The target is a DUF2284 domain-containing protein from the TACK group.

Target sequence: MTSPIDDIASYALKRGAMIAKIISPRDLIIEERVVFKCLNCPDYNNNWSCPPHTPPVSAFKKMIREYKYALVMVFKSSMNPSLLSDYEEMKKIWGRDKKKAFNISLDVERYAFNKGFPFAYLFRPGSCNICPKCDMSKGCRHQLLLRYPLCAAGINIVKTLKKIGVSLSFPPKNPLLVSILLID

Starting binder sequence: DELMELMYDDMDYNLAYIAVEQLEIEMRENPGTAAYRRARRKYRRLKRKVREKEAQHAELAAFLRAREAQ

Predicted complex (target, then binder):
């Protein structure tokens, strides 16, 4: 008989995660400097999931410490970089992959809720792209679906994945999408 | 390695970098053609974007290193 946590990880694999690994939330490497790179991002102050509209990293640290488990989910992109030279087409494919990975990850969050973990919380793969463009004047149109990306919480994804045996390369030959579900 | 960590999550940069590499292959394989000329125009624009991003990330990496040394 598997634990409920192991069952949730198995469900993520069934839904299409390439990797689904349970770690301690204390193994998440959280650094304030991760958020500094957001100043170079087009989503800065243009996306409700991104700075400056995010809680401070210190608040995320405290929140993360309240959980017993972190499920790291890794998804393979449908992009084949060796077959594409069209930057605009690459961006469309990535956006579609990001939506798919988010929808699967959100379904896993709902599965955890239904298994008795009502405080399960998803860090999404990359910045929110539910809408074509956020309405920064009136608030998020889909507040119930608003989830913060890993980097907004200060999670150093390169170092964290290295700890669990997943190497990221630069430039990425096999682009990956990553989400993390906190489960208590 | 620090620069790589900062650049990994900049997917706009990563996609531009990958596209530049593919355009280099297209130019190499199609010399003197209309395909070469189209690829070269895209290459010039994207290469500039890649260089600008690299400069931004290098400056940030140097700033972070200087703070940690103090």
């Amino acid at each position: 008989m598997t634990s409920p946590i192991d069952d949730i990880a198995s469900y993520a694999l069934k839904r299409g995660a390439m990797i689904a690994k349970i770690i301690s939330p204390r193994d998440l490497i959280i650094e304030e400097r991760v958020v500094f790179k957001c100043l170079n991002c087009p989503d800065y102050n243009n996306n409700w999931s991104c700075p400056p509209h995010t809680p401070p990293v210190s608040a995320f640290k405290k929140m993360i410490r309240e959980y017993k488990y972190a499920l790291v989910m890794v998804f393979k992109s449908s992009m084949n970089p060796s077959l594409l030279s069209d930057y605009e087409e690459m961006k469309k494919i990535w956006g579609r992959d990001k939506k798919k990975a988010f929808n699967i990850s959100l379904d896993v969050e709902r599965y955890a809720f239904n298994k008795g973990f009502p405080f399960a919380y998803l860090f999404r793969p990359g910045s929110c792209n539910i809408c074509p463009k956020c309405d920064m004047s009136k608030g998020c149109r889909h507040q119930l679906l608003l989830r913060y990306p890993l980097c907004a919480a200060g999670i150093n994804i390169v170092k964290t994945l290295k700890k669990i045996g997943v190497s990221l390369s630069f430039p990425p030959k096999n682009p990956l999408l990553v989400s993390i579900l906190l489960i208590d | 390695d620090e620069l790589m960590e900062l650049m990994y999550d900049d997917m706009d940069y990563n996609l531009a970098y990958i596209a530049v590499e593919q355009l280099e292959i297209e130019m190499r394989e199609n010399p003197g053609t209309a395909a070469y000329r189209r690829a070269r125009r895209k290459y010039r624009r994207l290469k500039r974007k890649v260089r600008e991003k690299e400069a931004q990330h290098a400056e940030l990496a140097a700033f972070l290193r200087a703070r940690e040394a103090q």

All structures and effects on binding described here come from modeling, and none has been tested by experiment.

The first trial makes D12->I and Q22->L in the second helix of the starting binder, which serves as the reference until a variant improves on it. D12 hydrogen-bonds to target Y87, while Q22 hydrogen-bonds to the backbone of target P81 and lies against P81, S82, L84 and S85. The variant is predicted to bind less strongly than the reference. It cannot be placed reliably on the target. Neither new side chain can form a hydrogen bond, which may explain the loss.

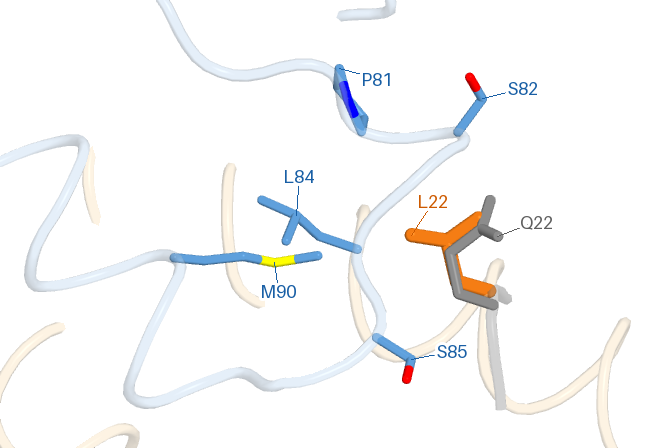
Q22->L, laid onto the earlier pose near target P81, S82, L84 and S85, with the old side chain gray, the new one orange and target residues blue. Throughout, dashed lines are the polar contacts of just the one model drawn; the discussion ignores those that don't recur across predictions.

Trial 2 combines E5->P in the first helix with K53->R and L64->F in the third. E5 forms a salt bridge with target R33, hydrogen-bonds to N156 and touches V158 and K159. K53 hydrogen-bonds to the backbone of target N40, and L64 rests on R33. The predicted effect is to leave binding about as it is, so the reference stands. P5 and R53 only graze the target, while F64 spans target R33 and F36, and binder Y8 reaches target I157 and S169. Either the lost polar bonds matter little or the new packing offsets them.

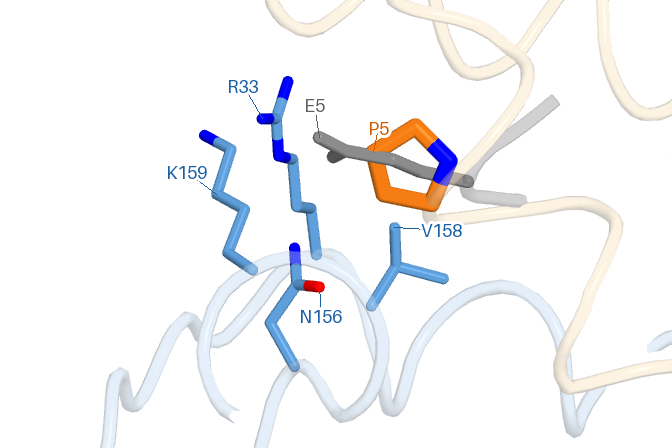
E5->P beside target R33, N156, V158 and K159.

Trial 3 pairs Y17->F with Q22->L in the second helix. Y17 lies on target P171, and Q22 bonds to the backbone of P81. Carrying both, the binder is predicted to be impaired in binding, and its position on the target becomes uncertain. Since Q22->L is common to both weakened variants, suspicion falls on leucine facing a loop that offers polar partners.

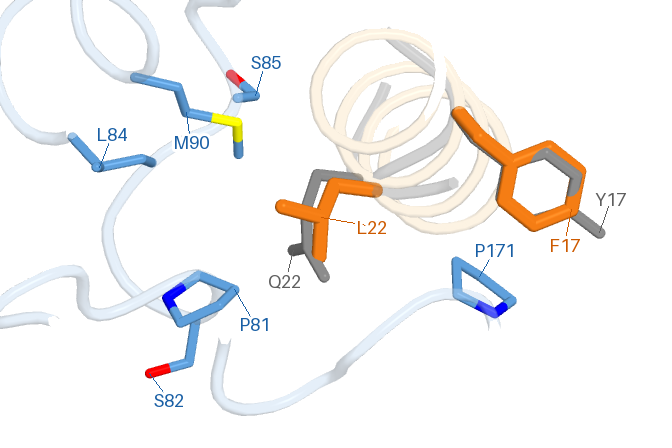
Q22->L and Y17->F with target P81, S82, L84, S85 and P171.

Trial 4 alters every helix through E5->A, A19->L and L64->M. E5 bonds to target R33 and N156, A19 sits against Y87 and M90, and L64 touches R33. Incorporating these substitutions is expected to reduce affinity. No dependable pose emerges. Positions 5 and 64 tolerated change in trial 2, so a plausible cause is that leucine crowds the space where alanine lets the helix approach the target.

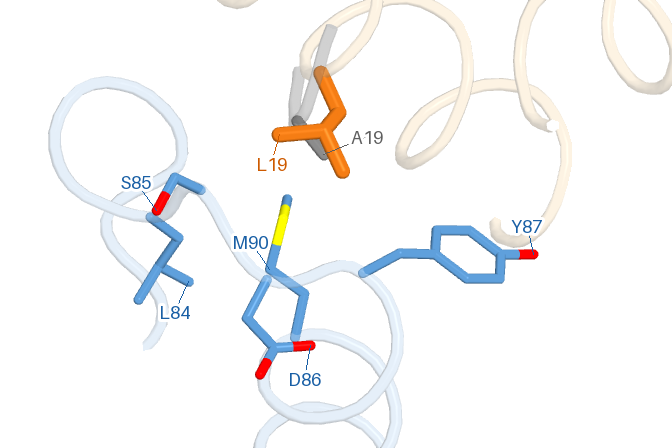
A19->L among target L84, S85, D86, Y87 and M90.

Trial 5 makes L15->R and A16->W in the second helix. L15 nestles among target M79, Y87, M90, K91 and W94, and A16 adjoins Y87. With this pair, the computed affinity falls, and the binding arrangement is unresolved. Arginine would bring charge into a largely nonpolar pocket next to a lysine, and tryptophan needs far more room than alanine. Either could be responsible.

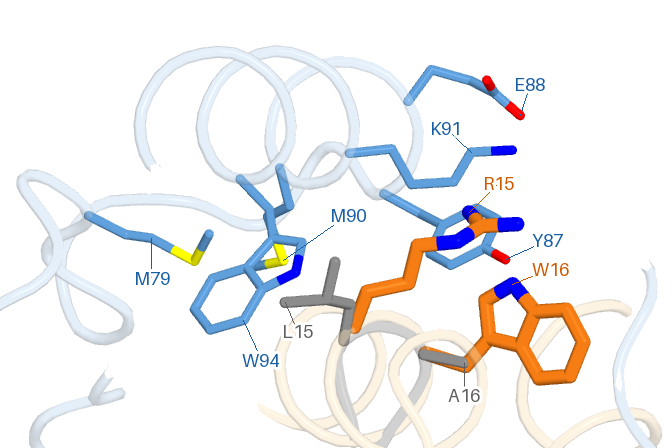
L15->R and A16->W, laid onto the earlier pose near target M79, Y87, M90, K91 and W94.

Trial 6 brings together Y13->F and I18->V in the second helix and K49->M in the third. The original residues rest, respectively, on target F170, on P81 and M90, and on Y87. When binding is modeled, the variant holds the target about as strongly as the reference, which is retained. All these contacts survive, V18 adds target P172, and binder D12 now bonds to Y87 through backbone. The Y13 hydroxyl and the K49 charge appear dispensable, presumably because both residues serve mainly as packing surfaces.

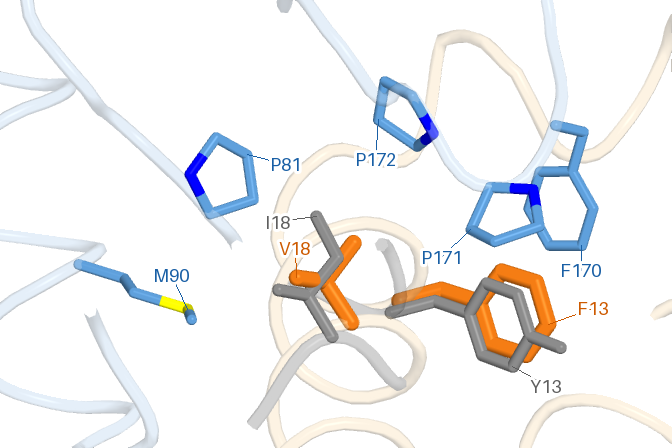
I18->V and Y13->F against target P81, M90, F170, P171 and P172.

Trial 7 introduces L6->I and D9->E in the first helix and K49->F in the third. L6 grazes target K37, D9 lies against it, and K49 touches Y87. Together they are predicted to strengthen binding, and the variant becomes the reference. E9 forms a salt bridge with target K37 and reaches I157, whereas I6 and F49 make only glancing contact. The extra methylene of glutamate probably brings its charge within range of the lysine, although its contribution is not isolated.

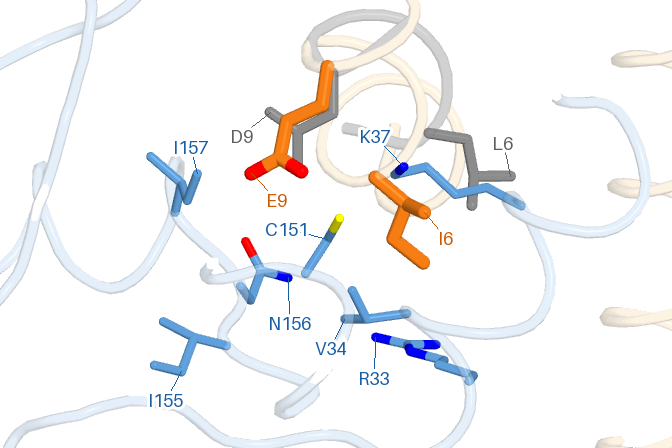
D9->E and L6->I near target R33, K37, N156 and I157.

Trial 8 makes L23->F in the second helix and F49->L in the third. L23 lies on target S85, and F49 skims Y87. With these side chains, the binder's predicted binding is severely impaired, and no reliable pose is found. Position 49 has already accepted lysine, methionine and phenylalanine, so the likelier difficulty is a rigid ring at 23, close to the target loop.

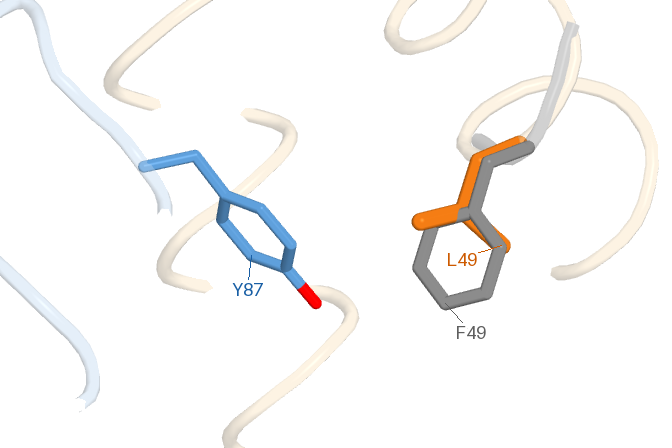
F49->L beside target Y87.

Trial 9 combines Q22->E in the second helix with L46->R in the third. In the present reference, Q22 touches target S82, L84 and S85, and L46 leans on Y87. Incorporating the pair is expected to reduce affinity sharply. The model settles on no trustworthy complex. Glutamate cannot donate a hydrogen bond to the loop's backbone carbonyls and may be repelled by them, while arginine may make a poorer cover for the Y87 ring than leucine.

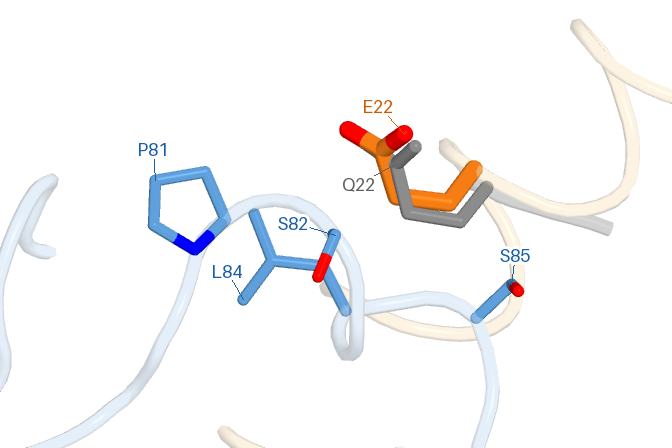
Q22->E facing target P81, S82, L84 and S85.

Trial 10 makes N14->V and Q22->R, both in the second helix. N14 lies against target F170 and P172, and Q22 against S82, L84 and S85. With these substitutions, the modeled affinity rises, and both enter the reference. V14 presents a nonpolar surface to the same ring and proline. R22 keeps the loop contacts and hydrogen-bonds to the backbone of target S82, while binder E9 gains a bond to the backbone of target I157. A preference for a hydrogen-bond donor at 22 would account for glutamine and arginine faring better than leucine and glutamate, though valine may share the credit.

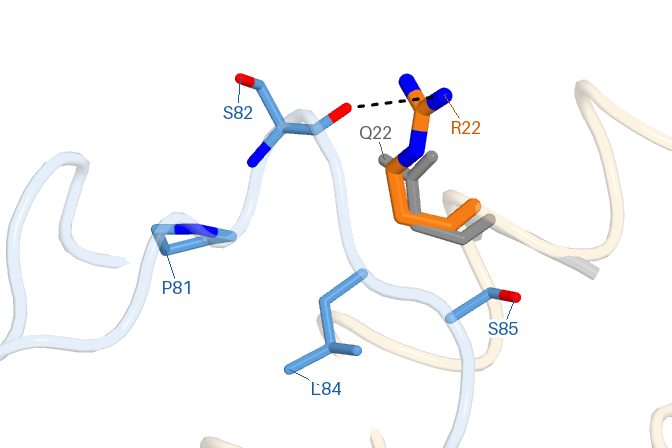
Q22->R alongside target P81, S82, L84 and S85.

Trial 11 pairs M7->W in the first helix with E26->Y in the second. M7 rests on target F170, and E26 hydrogen-bonds to S85. Assessed in the model, the variant binds far less strongly than the reference. W7 still meets F170, but Y26 finds no lasting partner. Losing the bond between carboxylate and serine is a likely cost, and tryptophan may also fit less well than flexible methionine.

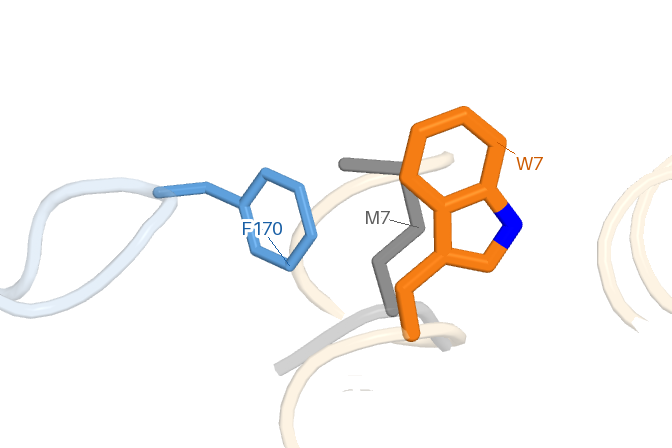
M7->W next to target F170.

Trial 12 makes L23->E in the second helix and K42->R in the third. L23 touches target S85, and K42 brushes D86. Their predicted effect is to weaken binding. Neither new residue holds a steady contact, and binder E26 loses its bond to S85. A carboxylate at 23 may sit poorly between binder E26 and target D86, loosening this end of the interface.

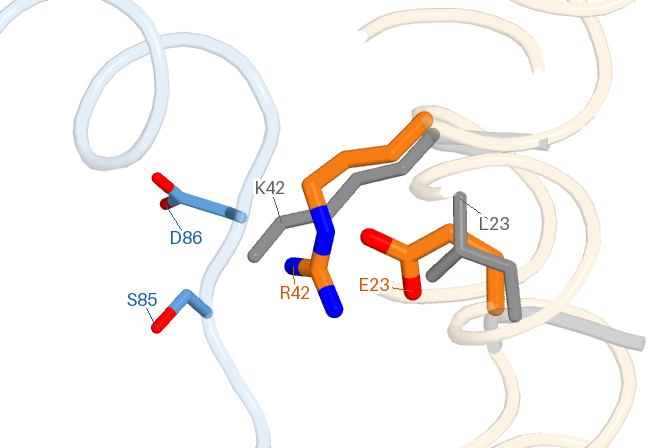
L23->E and K42->R near target S85 and D86.

Trial 13 introduces M4->F in the first helix and I18->L in the second. M4 lies along target L168, S169 and F170, and I18 touches P81, M90 and P171. Carrying both, the binder is predicted to be improved in binding, and it becomes the reference. F4 extends its reach to target V158, L18 keeps the partners of isoleucine, and binder E9 adds a bond to the backbone of V158. The broader ring probably covers this nonpolar patch more fully, although a better fit of leucine could also contribute.

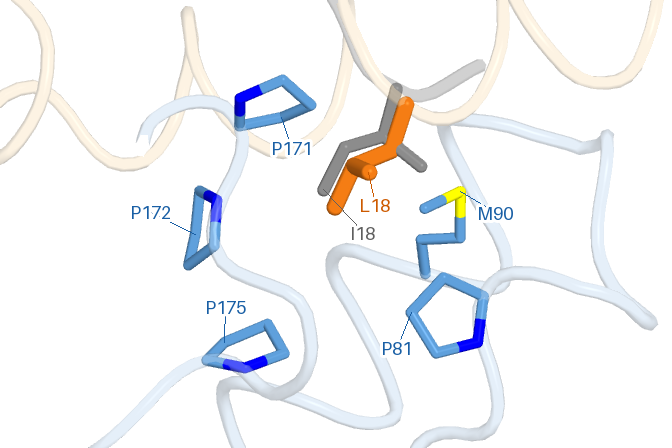
I18->L among target P81, M90, P171, P172 and P175.

Trial 14 combines Y17->F in the second helix with F63->L in the third. Y17 covers target F170 and P171, and F63 rests on F36. Incorporating them is expected to leave affinity essentially unaltered, and the reference is kept. F17 preserves the ring contacts, while L63 loses touch with the target and binder L64 picks up target R33. The Y17 hydroxyl seems unnecessary, which further implicates Q22->L in trial 3.

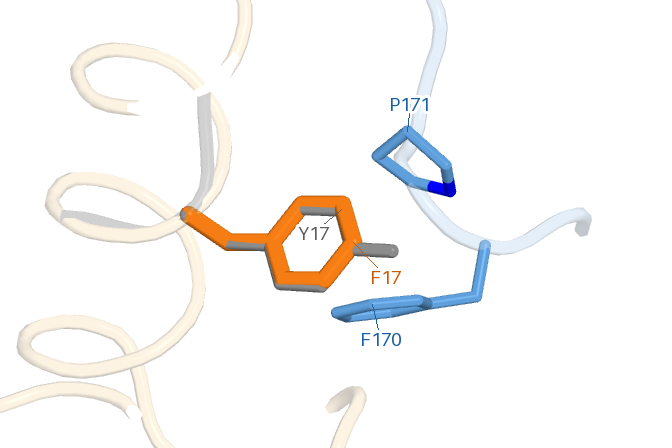
Y17->F against target F170 and P171.

Trial 15 makes L15->F and E26->Y in the second helix. L15 occupies the pocket of target M79, Y87, M90, K91 and W94, and E26 bonds to S85. With the pair, the computed affinity falls. F15 touches the same pocket residues, but Y26 again has no stable contact, and binder E9 and D12 lose their bonds to target I157 and Y87. The recurring E26->Y is a likely cause, though the larger ring at 15 may also shift the binder.

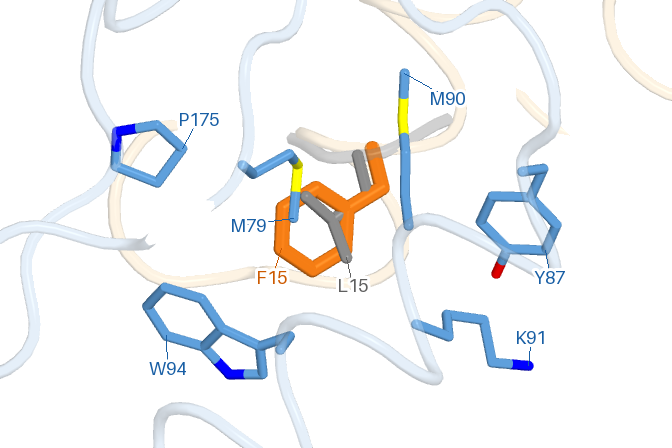
L15->F among target M79, Y87, M90, K91 and W94.

Trial 16 makes Y17->H and L18->V in the second helix. Y17 lies on target F170 and P171, and L18 on P81, M90 and P171. This variant is predicted to bind much less strongly than the reference. H17 keeps its partners, but V18 no longer reaches P171, and a salt bridge from binder K42 to target D86 disappears. Valine was tolerated in trial 6, so the smaller, more polar histidine ring is suspect, perhaps compounded by shrinking its neighbor.

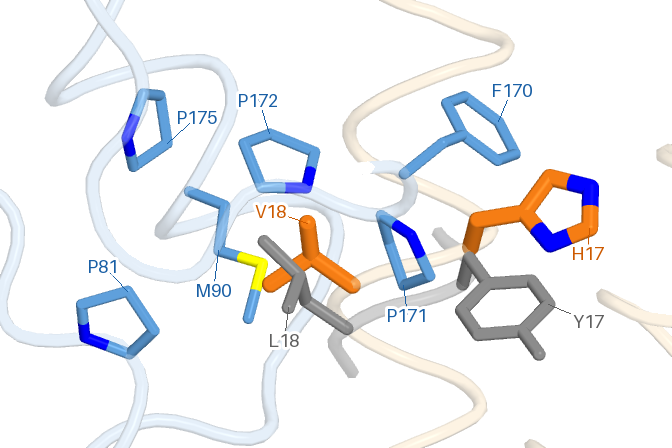
L18->V and Y17->H with target P81, M90, F170, P171 and P172.

The best design overall is that of trial 13, predicted to bind far more strongly than the starting binder through a confidently modeled interface. It carries M4->F, L6->I, D9->E, N14->V, I18->L, Q22->R and K49->F.

Final binder sequence: DELFEIMYEDMDYVLAYLAVERLEIEMRENPGTAAYRRARRKYRRLKRFVREKEAQHAELAAFLRAREAQ

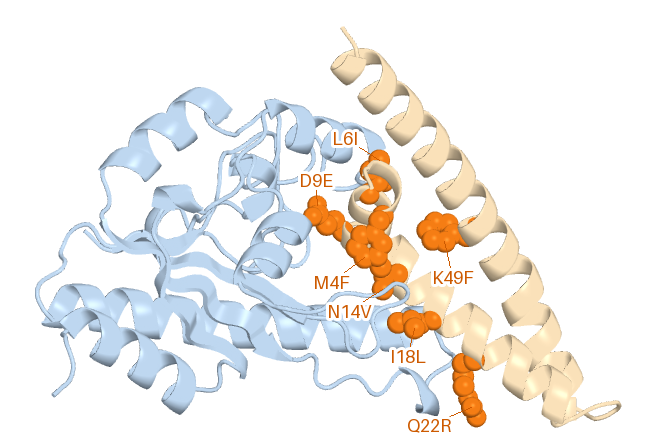
The final complex, with the target pale blue, the binder pale orange and the side chains that differ from the start as orange spheres.

Although substitutions were always tested in groups, the predictions favor a nonpolar core with well-placed polar bonds around it. Binder L15 fills the pocket by target M90 and W94, while A16, A19 and L46 adjoin target Y87. The target stretch from L168 to P172 suits phenylalanine at binder position 4, methionine at 7, valine at 14, leucine at 18, and tyrosine or phenylalanine at 13 and 17.

Around this core, the models favor glutamate at 9 for target K37 and the nearby backbone, a donor such as arginine at 22 for the S82 backbone, and leucine at 23 and glutamate at 26 for S85. Binder positions 5, 49, 53, 63 and 64 appear more permissive. The choices to avoid, on these predictions, are added bulk at 7, 15, 16, 19 or 23, charge at 15, 23 or 46, histidine at 17, leucine or glutamate at 22, and the loss of hydrogen bonding at 12 or 26.